# Replacements in an antibody Fv against an ACT domain-containing protein

The target was an ACT domain-containing protein from rosids.

Target sequence: MELFRPLRVAVVSRGPDTELLVANPVELSGRGRPLVFHDITLALKNLNIQIFSVEIGRHMIRDREWEVYRILLEEGDSHHVSRNMIEEGVRKLLMGWE

Starting Fv, numbered sequentially along each chain: VH: EVQLVESGGGLVQPGGSLRLSCAASGFTLNDVAMHWVRQAPGKGLEWVASIFVPLDFISYADSVKGRFTISADTSKNTAYLQMNSLRAEDTAVYYCARSDDPDDNFNPSTQTLDYWGQGTLVTVSS VL: DIQMTQSPSSLSASVGDRVTITCRASQSISNELAWYQQKPGKAPKLLIYSASSLQSGVPSRFSGSRSGTDFTLTISSLQPEDFATYYCQQTYSVSTFGQGTKVEIK

Folding the sequences together gives this model.
């Protein structure tokens, strides 16, 4: 059985900004992880972090298509929580896909 | 054969700018992350910046945020580091490096660096 | 950021000796640790990834292990070409390196 390919979660800094990336394999859309954006917002609410902006797109990487959420976090809020805590908090709520 | 060749280093005064290039051969940048790591004279290694090229997903060390910009040009198979507002503490050999994570780790700042260039020296001095 | 404390800072050993180098992480990092070798005037070279996996083309005398937050690089029988400085790198979060261990051959 081929390994199930779960969502990917990453948190990085771009200059003064903190960006959250969540990527979901497109072939799992409709049958895969539902409520991805809802759970992202819930995880960030639990960390008292607000969203500045969201961009959603599709990207082909290594012959696999991904639905990618790029989420710029409110600058002041993200400075109160480590990048590791953001990533773990988001991944924990999305974990059912790994 | 995988090779990475850095260029663009040199002597610059504080507050100046340099642009480093990293020409890649033996692979294409399309599915990899590219990195810059520096080593001050007689010191250890310090990660500087990374780009996951497929998503233009970029991360910087706190020491260079707002001053350095990493980029990649897949048509030239070359990564770049634009360094502005240079300081004496930026003096180092700058290495470019590659990572190619088959498990689709998209976070460029958390990857193992499997191939390195030979480095280019940047000296920031009055 | 996660601090990597590498020890010893330097050591001298004879050809054929078993050599161990340790990195300690300031928190749990799972198996997200790599080891690099850097010879004077050269770029670093990847030896070990994921704490214990040997990179292709690296001699089998090199091995890595983990005990909790302590990670060990072992050279089972030191060779003259192993004169170098060794660095660990954590990749659990924003990458950080140990300060290095210089290995000198007697």
């Amino acid at each position: 059985m081929e390994l199930f390919r779960p969502l990917r979660v990453a948190v990085v800094s771009r200059g003064p900004d903190t960006e959250l990336l969540v990527a979901n394999p497109v072939e799992l859309s409709g049958r895969g992880r539902p409520l991805v954006f809802h759970d992202i917002t819930l995880a960030l609410k639990n960390l008292n972090i607000q969203i500045f902006s969201v961009e959603i797109g599709r990207h082909m990487i290594r012959d696999r298509e991904w639905e990618v959420y790029r989420i710029l976090l409110e600058e002041g809020d993200s400075h109160h929580v480590s990048r590791n805590m953001i990533e773990e908090g988001v991944r924990k709520l999305l974990m059912g896909w790994e | 054969e995988v090779q990475l060749v850095e260029s663009g280093g040199g002597l610059v005064q504080p507050g100046g700018s340099l642009r480093l290039s990293c020409a890649a051969s033996g692979f294409t940048l399309n599915d990899v992350a590219m990195h810059w790591v520096r080593q001050a004279p007689g010191k250890g290694l310090e990660w500087v910046a990374s780009i996951f090229v497929p998503l233009d997903f970029i991360s910087y060390a706190d020491s260079v945020k707002g001053r350095f910009t990493i980029s990649a040009d897949t048509s030239k198979n070359t990564a770049y580091l634009q360094m502005n507002s240079l300081r004496a503490e930026d003096t180092a050999v700058y290495y470019c490096a590659r990572s190619d994570d088959p498990d689709d780790n998209f976070n460029p700042s958390t990857q193992t660096l499997d191939y390195w260039g030979q480095g280019t020296l940047v000296t920031v001095s009055s | 950021d996660i601090q990597m404390t590498q020890s010893p800072s330097s050591l001298s050993a004879s050809v054929g000796d078993r050599v161990t180098i340790t990195c300690r992480a300031s928190q749990s990092i799972s198996n997200e640790l790599a080891w690099y070798q850097q010879k004077p005037g050269k770029a670093p070279k990847l030896l070990i990834y994921s704490a214990s996996s040997l990179q292709s083309g690296v001699p089998s005398r090199f091995s890595g292990s983990r005990s909790g937050t302590d990670f060990t690089l072992t050279i089972s029988s030191l060779q003259p070409e192993d004169f170098a400085t060794y660095y660990c790198q954590q990749t659990y979060s924003v990458s950080t390196f140990g300060q290095g261990t210089k290995v000198e051959i007697k």

All structures and outcomes described here were predicted by computation rather than measured.

## Round 1: H:P54K

The first replacement put lysine at H:P54 in CDR-H2, where proline rested against target I61. (H: and L: mark the binder's heavy and light chains; target residues have no prefix.) Edited by H:P54K, the binder was predicted to bind less strongly, so the starting design remained the parent sequence, the best so far and the basis for the next round.

The variant could not be placed reliably on the target. A flexible, charged lysine was probably a poor substitute for a rigid, nonpolar ring beside an isoleucine.

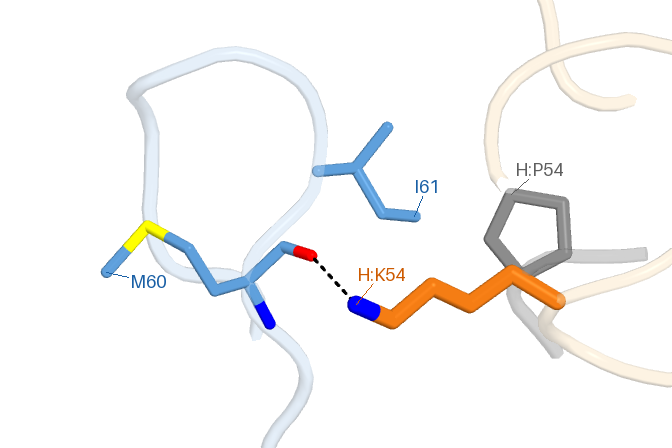
H:P54K beside target M60 and I61, with the old side chain gray, the new one orange and target residues blue. Dashes in these pictures mark polar contacts in a single prediction; the description keeps to bonds found in a majority of the models.

## Round 2: H:I58Q/H:D104V

H:I58 in CDR-H2 grazed V12 and S13. H:D104 in CDR-H3 formed salt bridges with R5 and R62, made a backbone hydrogen bond to R8 and lay against W66. With H:I58Q/H:D104V, the modelled grip was about the same, and the parent sequence was kept.

Glutamine brushed V12, S13 and R14. Valine gave up the salt bridges but kept the backbone bond and leaned on R62 and W66. Packing may have compensated for the lost charge, although neither replacement was tested alone.

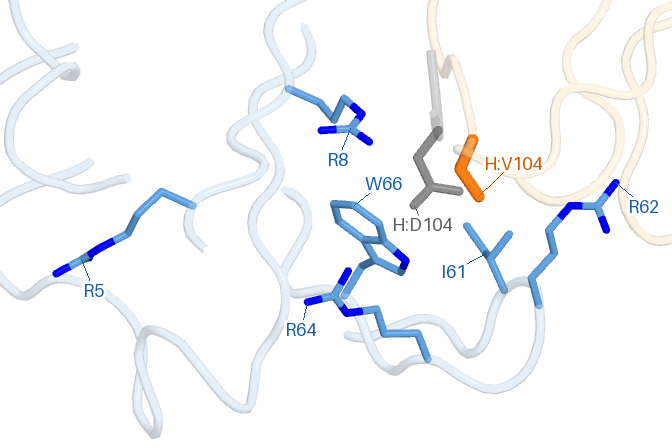
H:D104V among target R5, R8, I61, R62, R64 and W66.

## Round 3: H:D101E

H:D101 in CDR-H3, in only marginal contact with R62, was lengthened to glutamate. The variant was predicted to perform on par with the parent sequence and was not carried forward.

H:E101 made a hydrogen bond to R62 through its backbone. The longer side chain preserved the charge but found no salt bridge, which may explain the unchanged result.

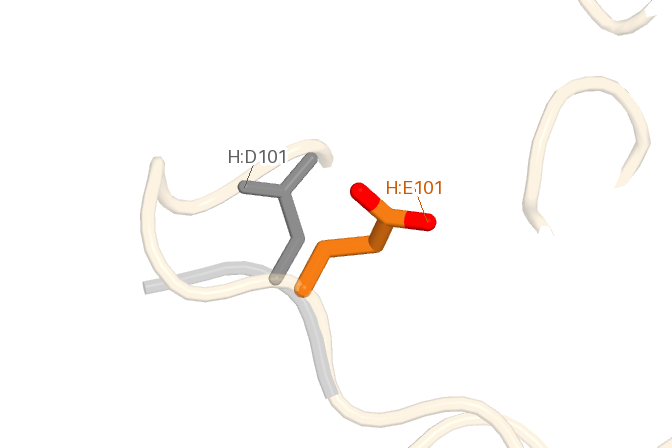
H:D101E, with no target residue near enough to be drawn.

## Round 4: H:N107Y

Tyrosine replaced H:N107, a CDR-H3 residue that sat against A10. In the prediction, this variant engaged the target far less strongly than the parent sequence did, and it was discarded.

No dependable model of the complex emerged. One plausible reading is that the space beside A10 accommodated a small polar amide but not a large aromatic ring.

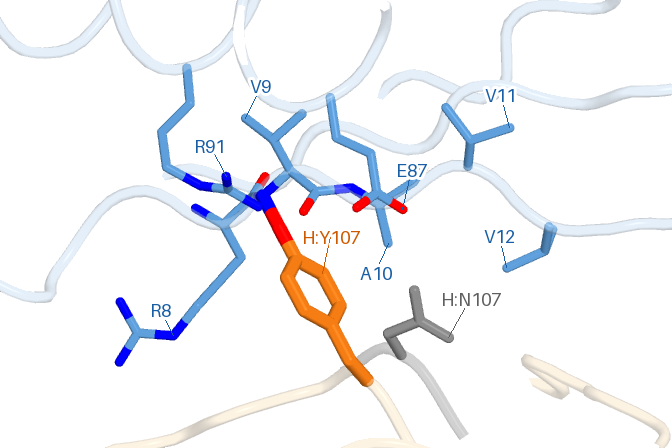
H:N107Y near target R8 to V12, E87 and R91.

## Round 5: H:N107V

The same asparagine beside A10 was next changed to valine. The H:N107V variant was expected to bind less tightly than the parent sequence, which again stood.

The loss was smaller than with tyrosine, though the binding arrangement was still uncertain. Since valine is compact, bulk alone could not explain both results. The position seemed to need asparagine's shape or its hydrogen-bonding amide.

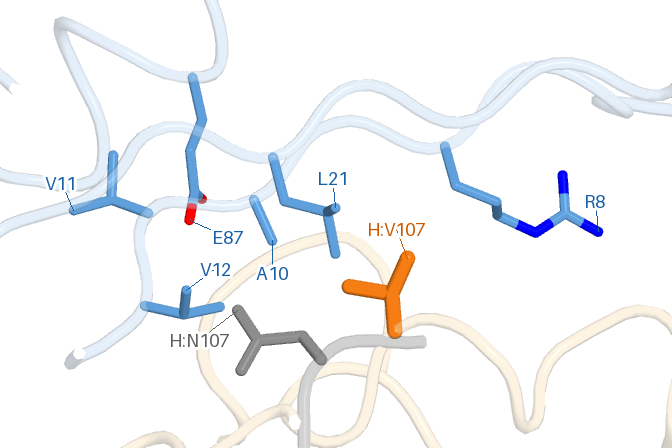
H:N107V near target R8, A10, V11, V12, L21 and E87.

## Round 6: L:Q27R

L:Q27 in CDR-L1, which just reached N84 on a target helix, became arginine. So edited, the binder was predicted to bind just as strongly, and the parent sequence was retained.

Arginine also only skimmed N84. This position apparently lay too near the edge of the interface for the added charge to matter.

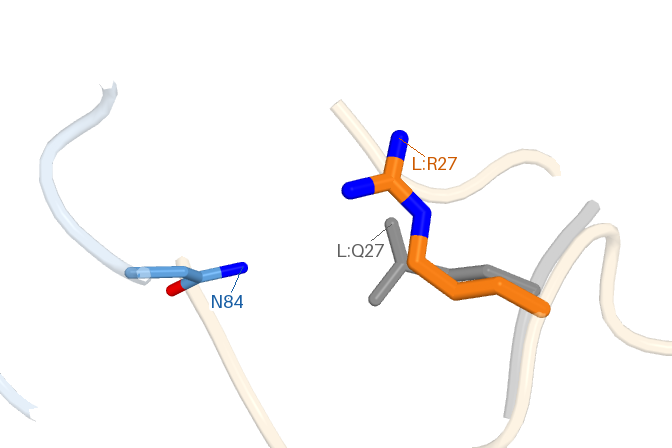
L:Q27R beside target N84.

## Round 7: H:D56G/H:D103G

Two aspartates became glycine. H:D56 in CDR-H2 lightly touched R14 and R70, while H:D103 in CDR-H3 made a backbone hydrogen bond to R8. With both replacements, the computed grip was far worse, and neither was kept.

The prediction gave no trustworthy placement. Glycine can still form backbone bonds, but it loosens loops, and the pair also removed two negative charges facing an arginine-rich surface. Either effect, at either position, could have contributed.

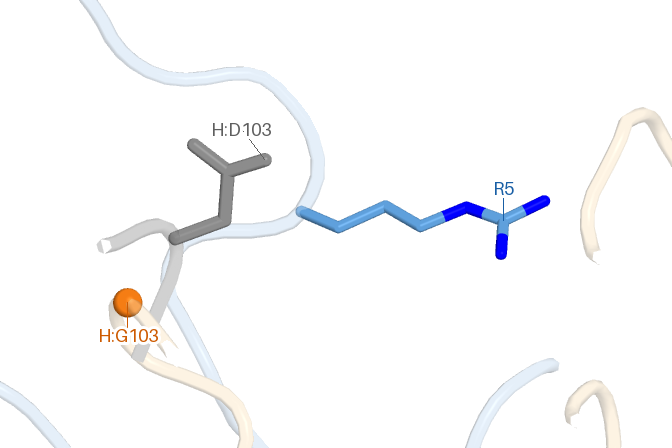
H:D103G with target R5.

## Round 8: H:D101I

H:D101, at the fringe of R62, was now replaced by isoleucine. Against the target, this variant was predicted to perform worse than the parent sequence, and it was set aside.

Isoleucine likewise made little contact with R62. Elsewhere, R70 gained a backbone bond from H:D56 and packing from H:F57, while H:D104 lost its packing against W66. Because glutamate had been tolerated, an acidic or at least polar residue here may have supported the loop better than a branched hydrophobic one.

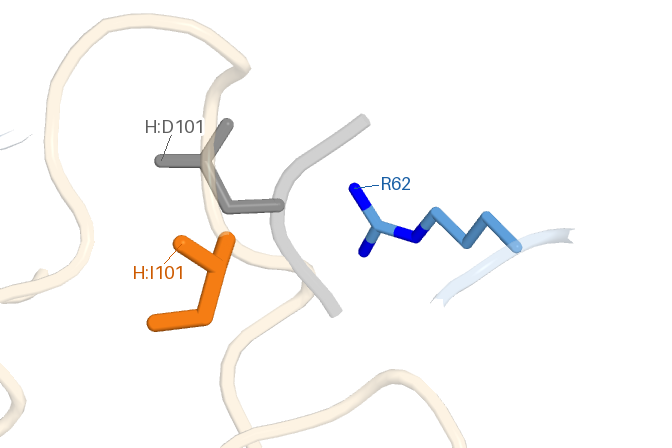
H:D101I beside target R62.

## Round 9: H:D31I/H:F52N

H:D31 in CDR-H1 lay against R62 and was hydrogen-bonded to it, and H:F52 in CDR-H2 rested on I61. The H:D31I/H:F52N variant was modelled as engaging the target far less strongly than the parent sequence did, and it was dropped.

Its contacts could not be established. Isoleucine lacks aspartate's polar group, and asparagine lacks phenylalanine's broad nonpolar face, so the hold on I61, R62 or both may have suffered.

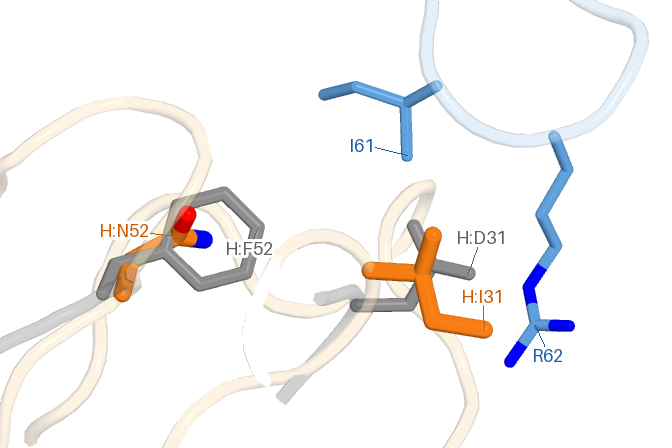
H:D31I/H:F52N beside target I61 and R62.

## Round 10: L:E32K/L:V94E

L:E32 in CDR-L1 had no consistent partner on the target, whereas L:V94 in CDR-L3 lay against R83. The L:E32K/L:V94E variant was predicted to bind more tightly and became the parent sequence.

L:K32 also lacked a steady contact, but L:E94 formed a salt bridge with R83. Pairing an acid with this arginine was an attractive explanation, although an indirect contribution from L:K32 could not be excluded.

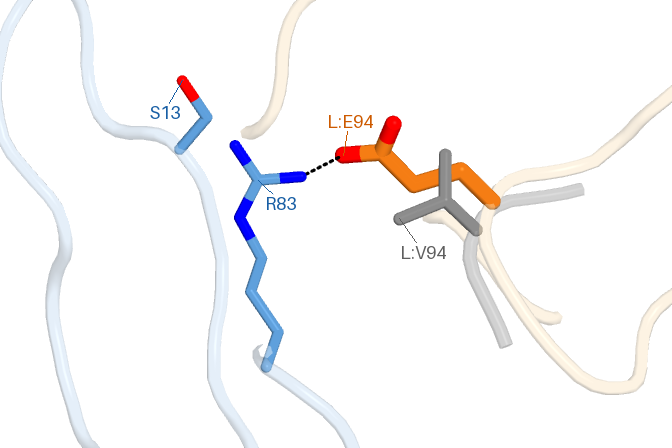
L:V94E near target S13 and R83.

## Round 11: L:E94P

Proline then replaced L:E94, the new salt-bridge partner of R83. After this replacement, the binder was expected to bind about as strongly, and glutamate stayed in the parent sequence.

Proline made only glancing contact with R83. That the bridge could be removed at no evident cost cautioned against crediting it alone for round 10. Proline's rigidity may have compensated, or L:K32 may have mattered more than its contacts suggested.

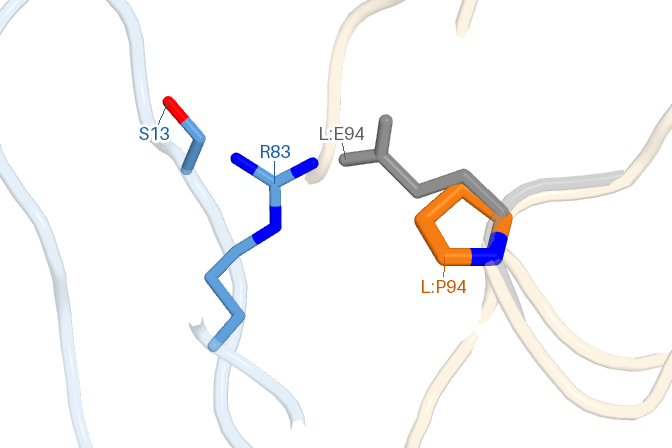
L:E94P near target S13 and R83.

## Round 12: H:P102I

H:P102 in CDR-H3, which made no lasting contact with the target, became isoleucine. With H:P102I, the predicted grip was better, and the replacement joined the parent sequence.

Isoleucine settled against R62, which also gained a backbone bond from H:D100 and a salt bridge from H:D103. H:D104 exchanged its backbone bond to R8 for a salt bridge, while H:F52 lost its packing on I61. Removing proline probably let the loop rearrange its acids around the arginines while adding nonpolar contact.

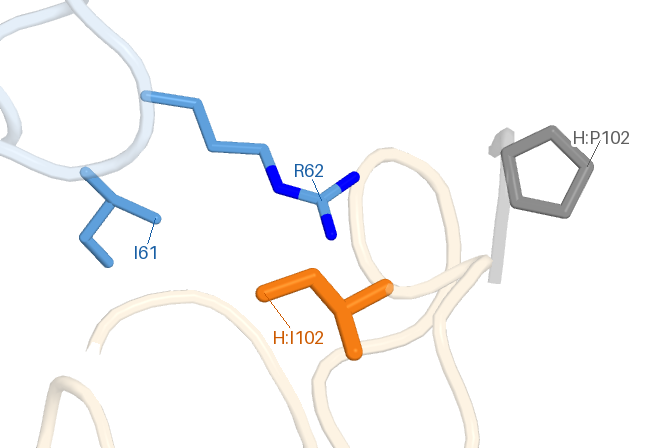
H:P102I near target I61 and R62, with the old binder superimposed on the new pose.

## Round 13: H:I58P

H:I58 in CDR-H2, by now in light contact with V12, S13 and R14, was changed to proline. The variant was computed to perform better than the parent sequence and took its place.

Proline packed against R14. In the framework, H:D62 gained a salt bridge with R83, and H:K65 lost its hydrogen bond to S13. Glutamine here had brought no gain as part of round 2, so the ring's shape or its restraint of the backbone may have been the useful feature.

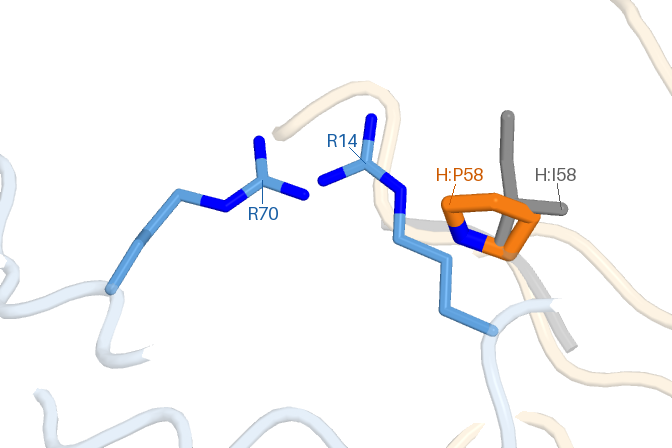
H:I58P near target R14 and R70.

## Round 14: H:D104E/H:F106L

In CDR-H3, H:D104 formed a salt bridge with R8, and H:F106 nestled among R8, L21, A23, I61 and W66. The H:D104E/H:F106L variant was predicted to engage the target far less strongly than the parent sequence did, and it was not adopted.

Glutamate made a backbone bond to R8 instead of the bridge, and leucine reached only R8 and L21. H:D56 lost its backbone bond to R70, and H:Y60 lost its hold on S13 and R14, although H:K65 regained S13. Leucine probably underfilled the aromatic ring's site, but the longer acid may have shared responsibility.

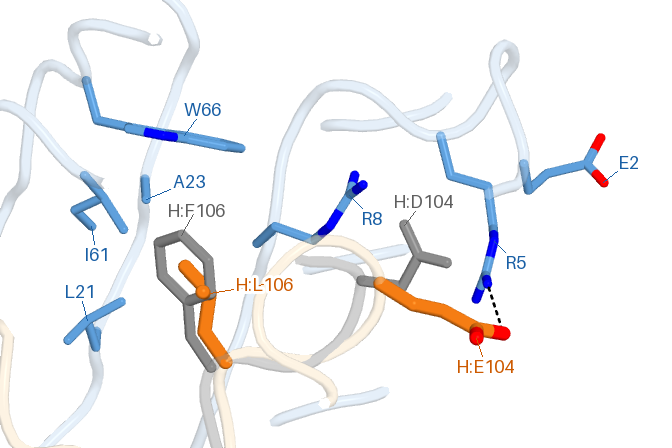
H:D104E/H:F106L among target E2, R5, R8, L21, A23, I61 and W66.

## Round 15: H:F57D/H:N107V

H:F57 in CDR-H2 covered A10, V12, E19, L21 and R70. H:N107 lay against A10 and now hydrogen-bonded to E87 and the backbone of V11. The H:F57D/H:N107V variant was expected to bind far less tightly, leaving the parent sequence unchanged.

No reliable complex was obtained. Valine, already unfavorable alone in round 5, could not supply the amide's hydrogen bonds. Aspartate may have added a penalty by bringing charge to a largely nonpolar patch beside the acidic E19.

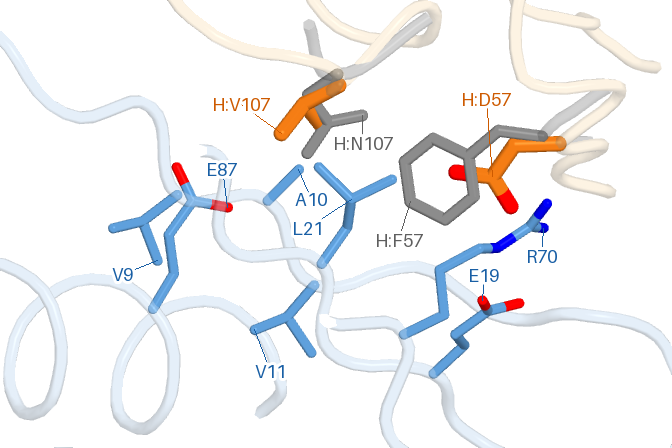
H:F57D/H:N107V near target A10, V11, E19, L21, R70 and E87, with the variant superimposed on the earlier design's pose.

## Round 16: H:F57Y/H:F106D

These replacements altered H:F57, over the A10 and V12 patch, and H:F106, beside I61 and W66; both rings also touched L21. With H:F57Y/H:F106D, the modelled grip was far worse, and the parent sequence was kept.

The variant's placement was too uncertain to assign contacts. Aspartate in a hydrophobic site seemed the likelier cause, consistent with round 14, but tyrosine's added hydroxyl was never tested separately.

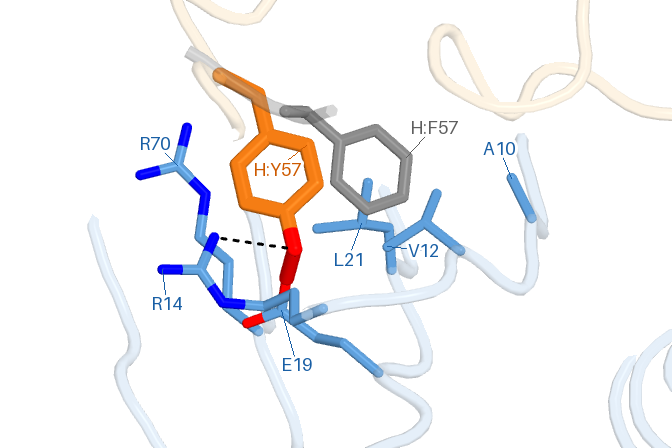
H:F57Y among target A10, V12, R14, E19, L21 and R70.

## The resulting design: H:I58P/H:P102I/L:E32K/L:V94E

The best design overall came from round 13. It was predicted to bind far better than the starting Fv, and its interface was modelled with confidence.

Final sequence: VH: EVQLVESGGGLVQPGGSLRLSCAASGFTLNDVAMHWVRQAPGKGLEWVASIFVPLDFPSYADSVKGRFTISADTSKNTAYLQMNSLRAEDTAVYYCARSDDIDDNFNPSTQTLDYWGQGTLVTVSS VL: DIQMTQSPSSLSASVGDRVTITCRASQSISNKLAWYQQKPGKAPKLLIYSASSLQSGVPSRFSGSRSGTDFTLTISSLQPEDFATYYCQQTYSESTFGQGTKVEIK

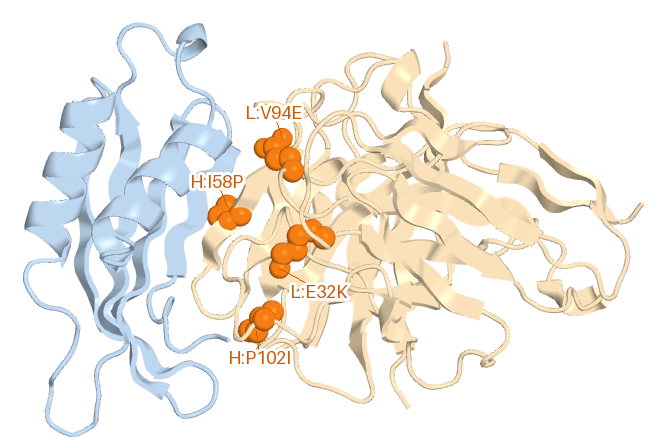
The whole final complex, with the target pale blue, the binder pale orange and side chains that differ from the start shown as orange spheres.

## What this target wants from a binder

The predictions favored nonpolar cover for the target's strands. H:F57 lay over A10, V12 and L21, and H:F106 over L21, A23, I61 and W66, supported by H:P54 and H:L55 around I61. Every variant that changed either phenylalanine fared far worse, although each carried a second replacement. Asparagine was preferred at H:107, where it ultimately bonded to V11 and E87.

Around this core, the favored design met arginines with acids: H:D100 and H:D103 at R62, H:D104 at R8, and H:D62 and L:E94 at R83. Some salt bridges appeared dispensable, however. The gains traceable to single replacements came from isoleucine at H:102 and proline at H:58, each of which packed against an arginine and altered other contacts.

The predictions argued against lysine at H:54, tyrosine or valine at H:107, and isoleucine in place of an acid at H:101. On the evidence of paired replacements, they also favored keeping H:D31 and H:F52, and avoiding glycines at H:56 and H:103 and smaller or charged side chains at H:57 and H:106.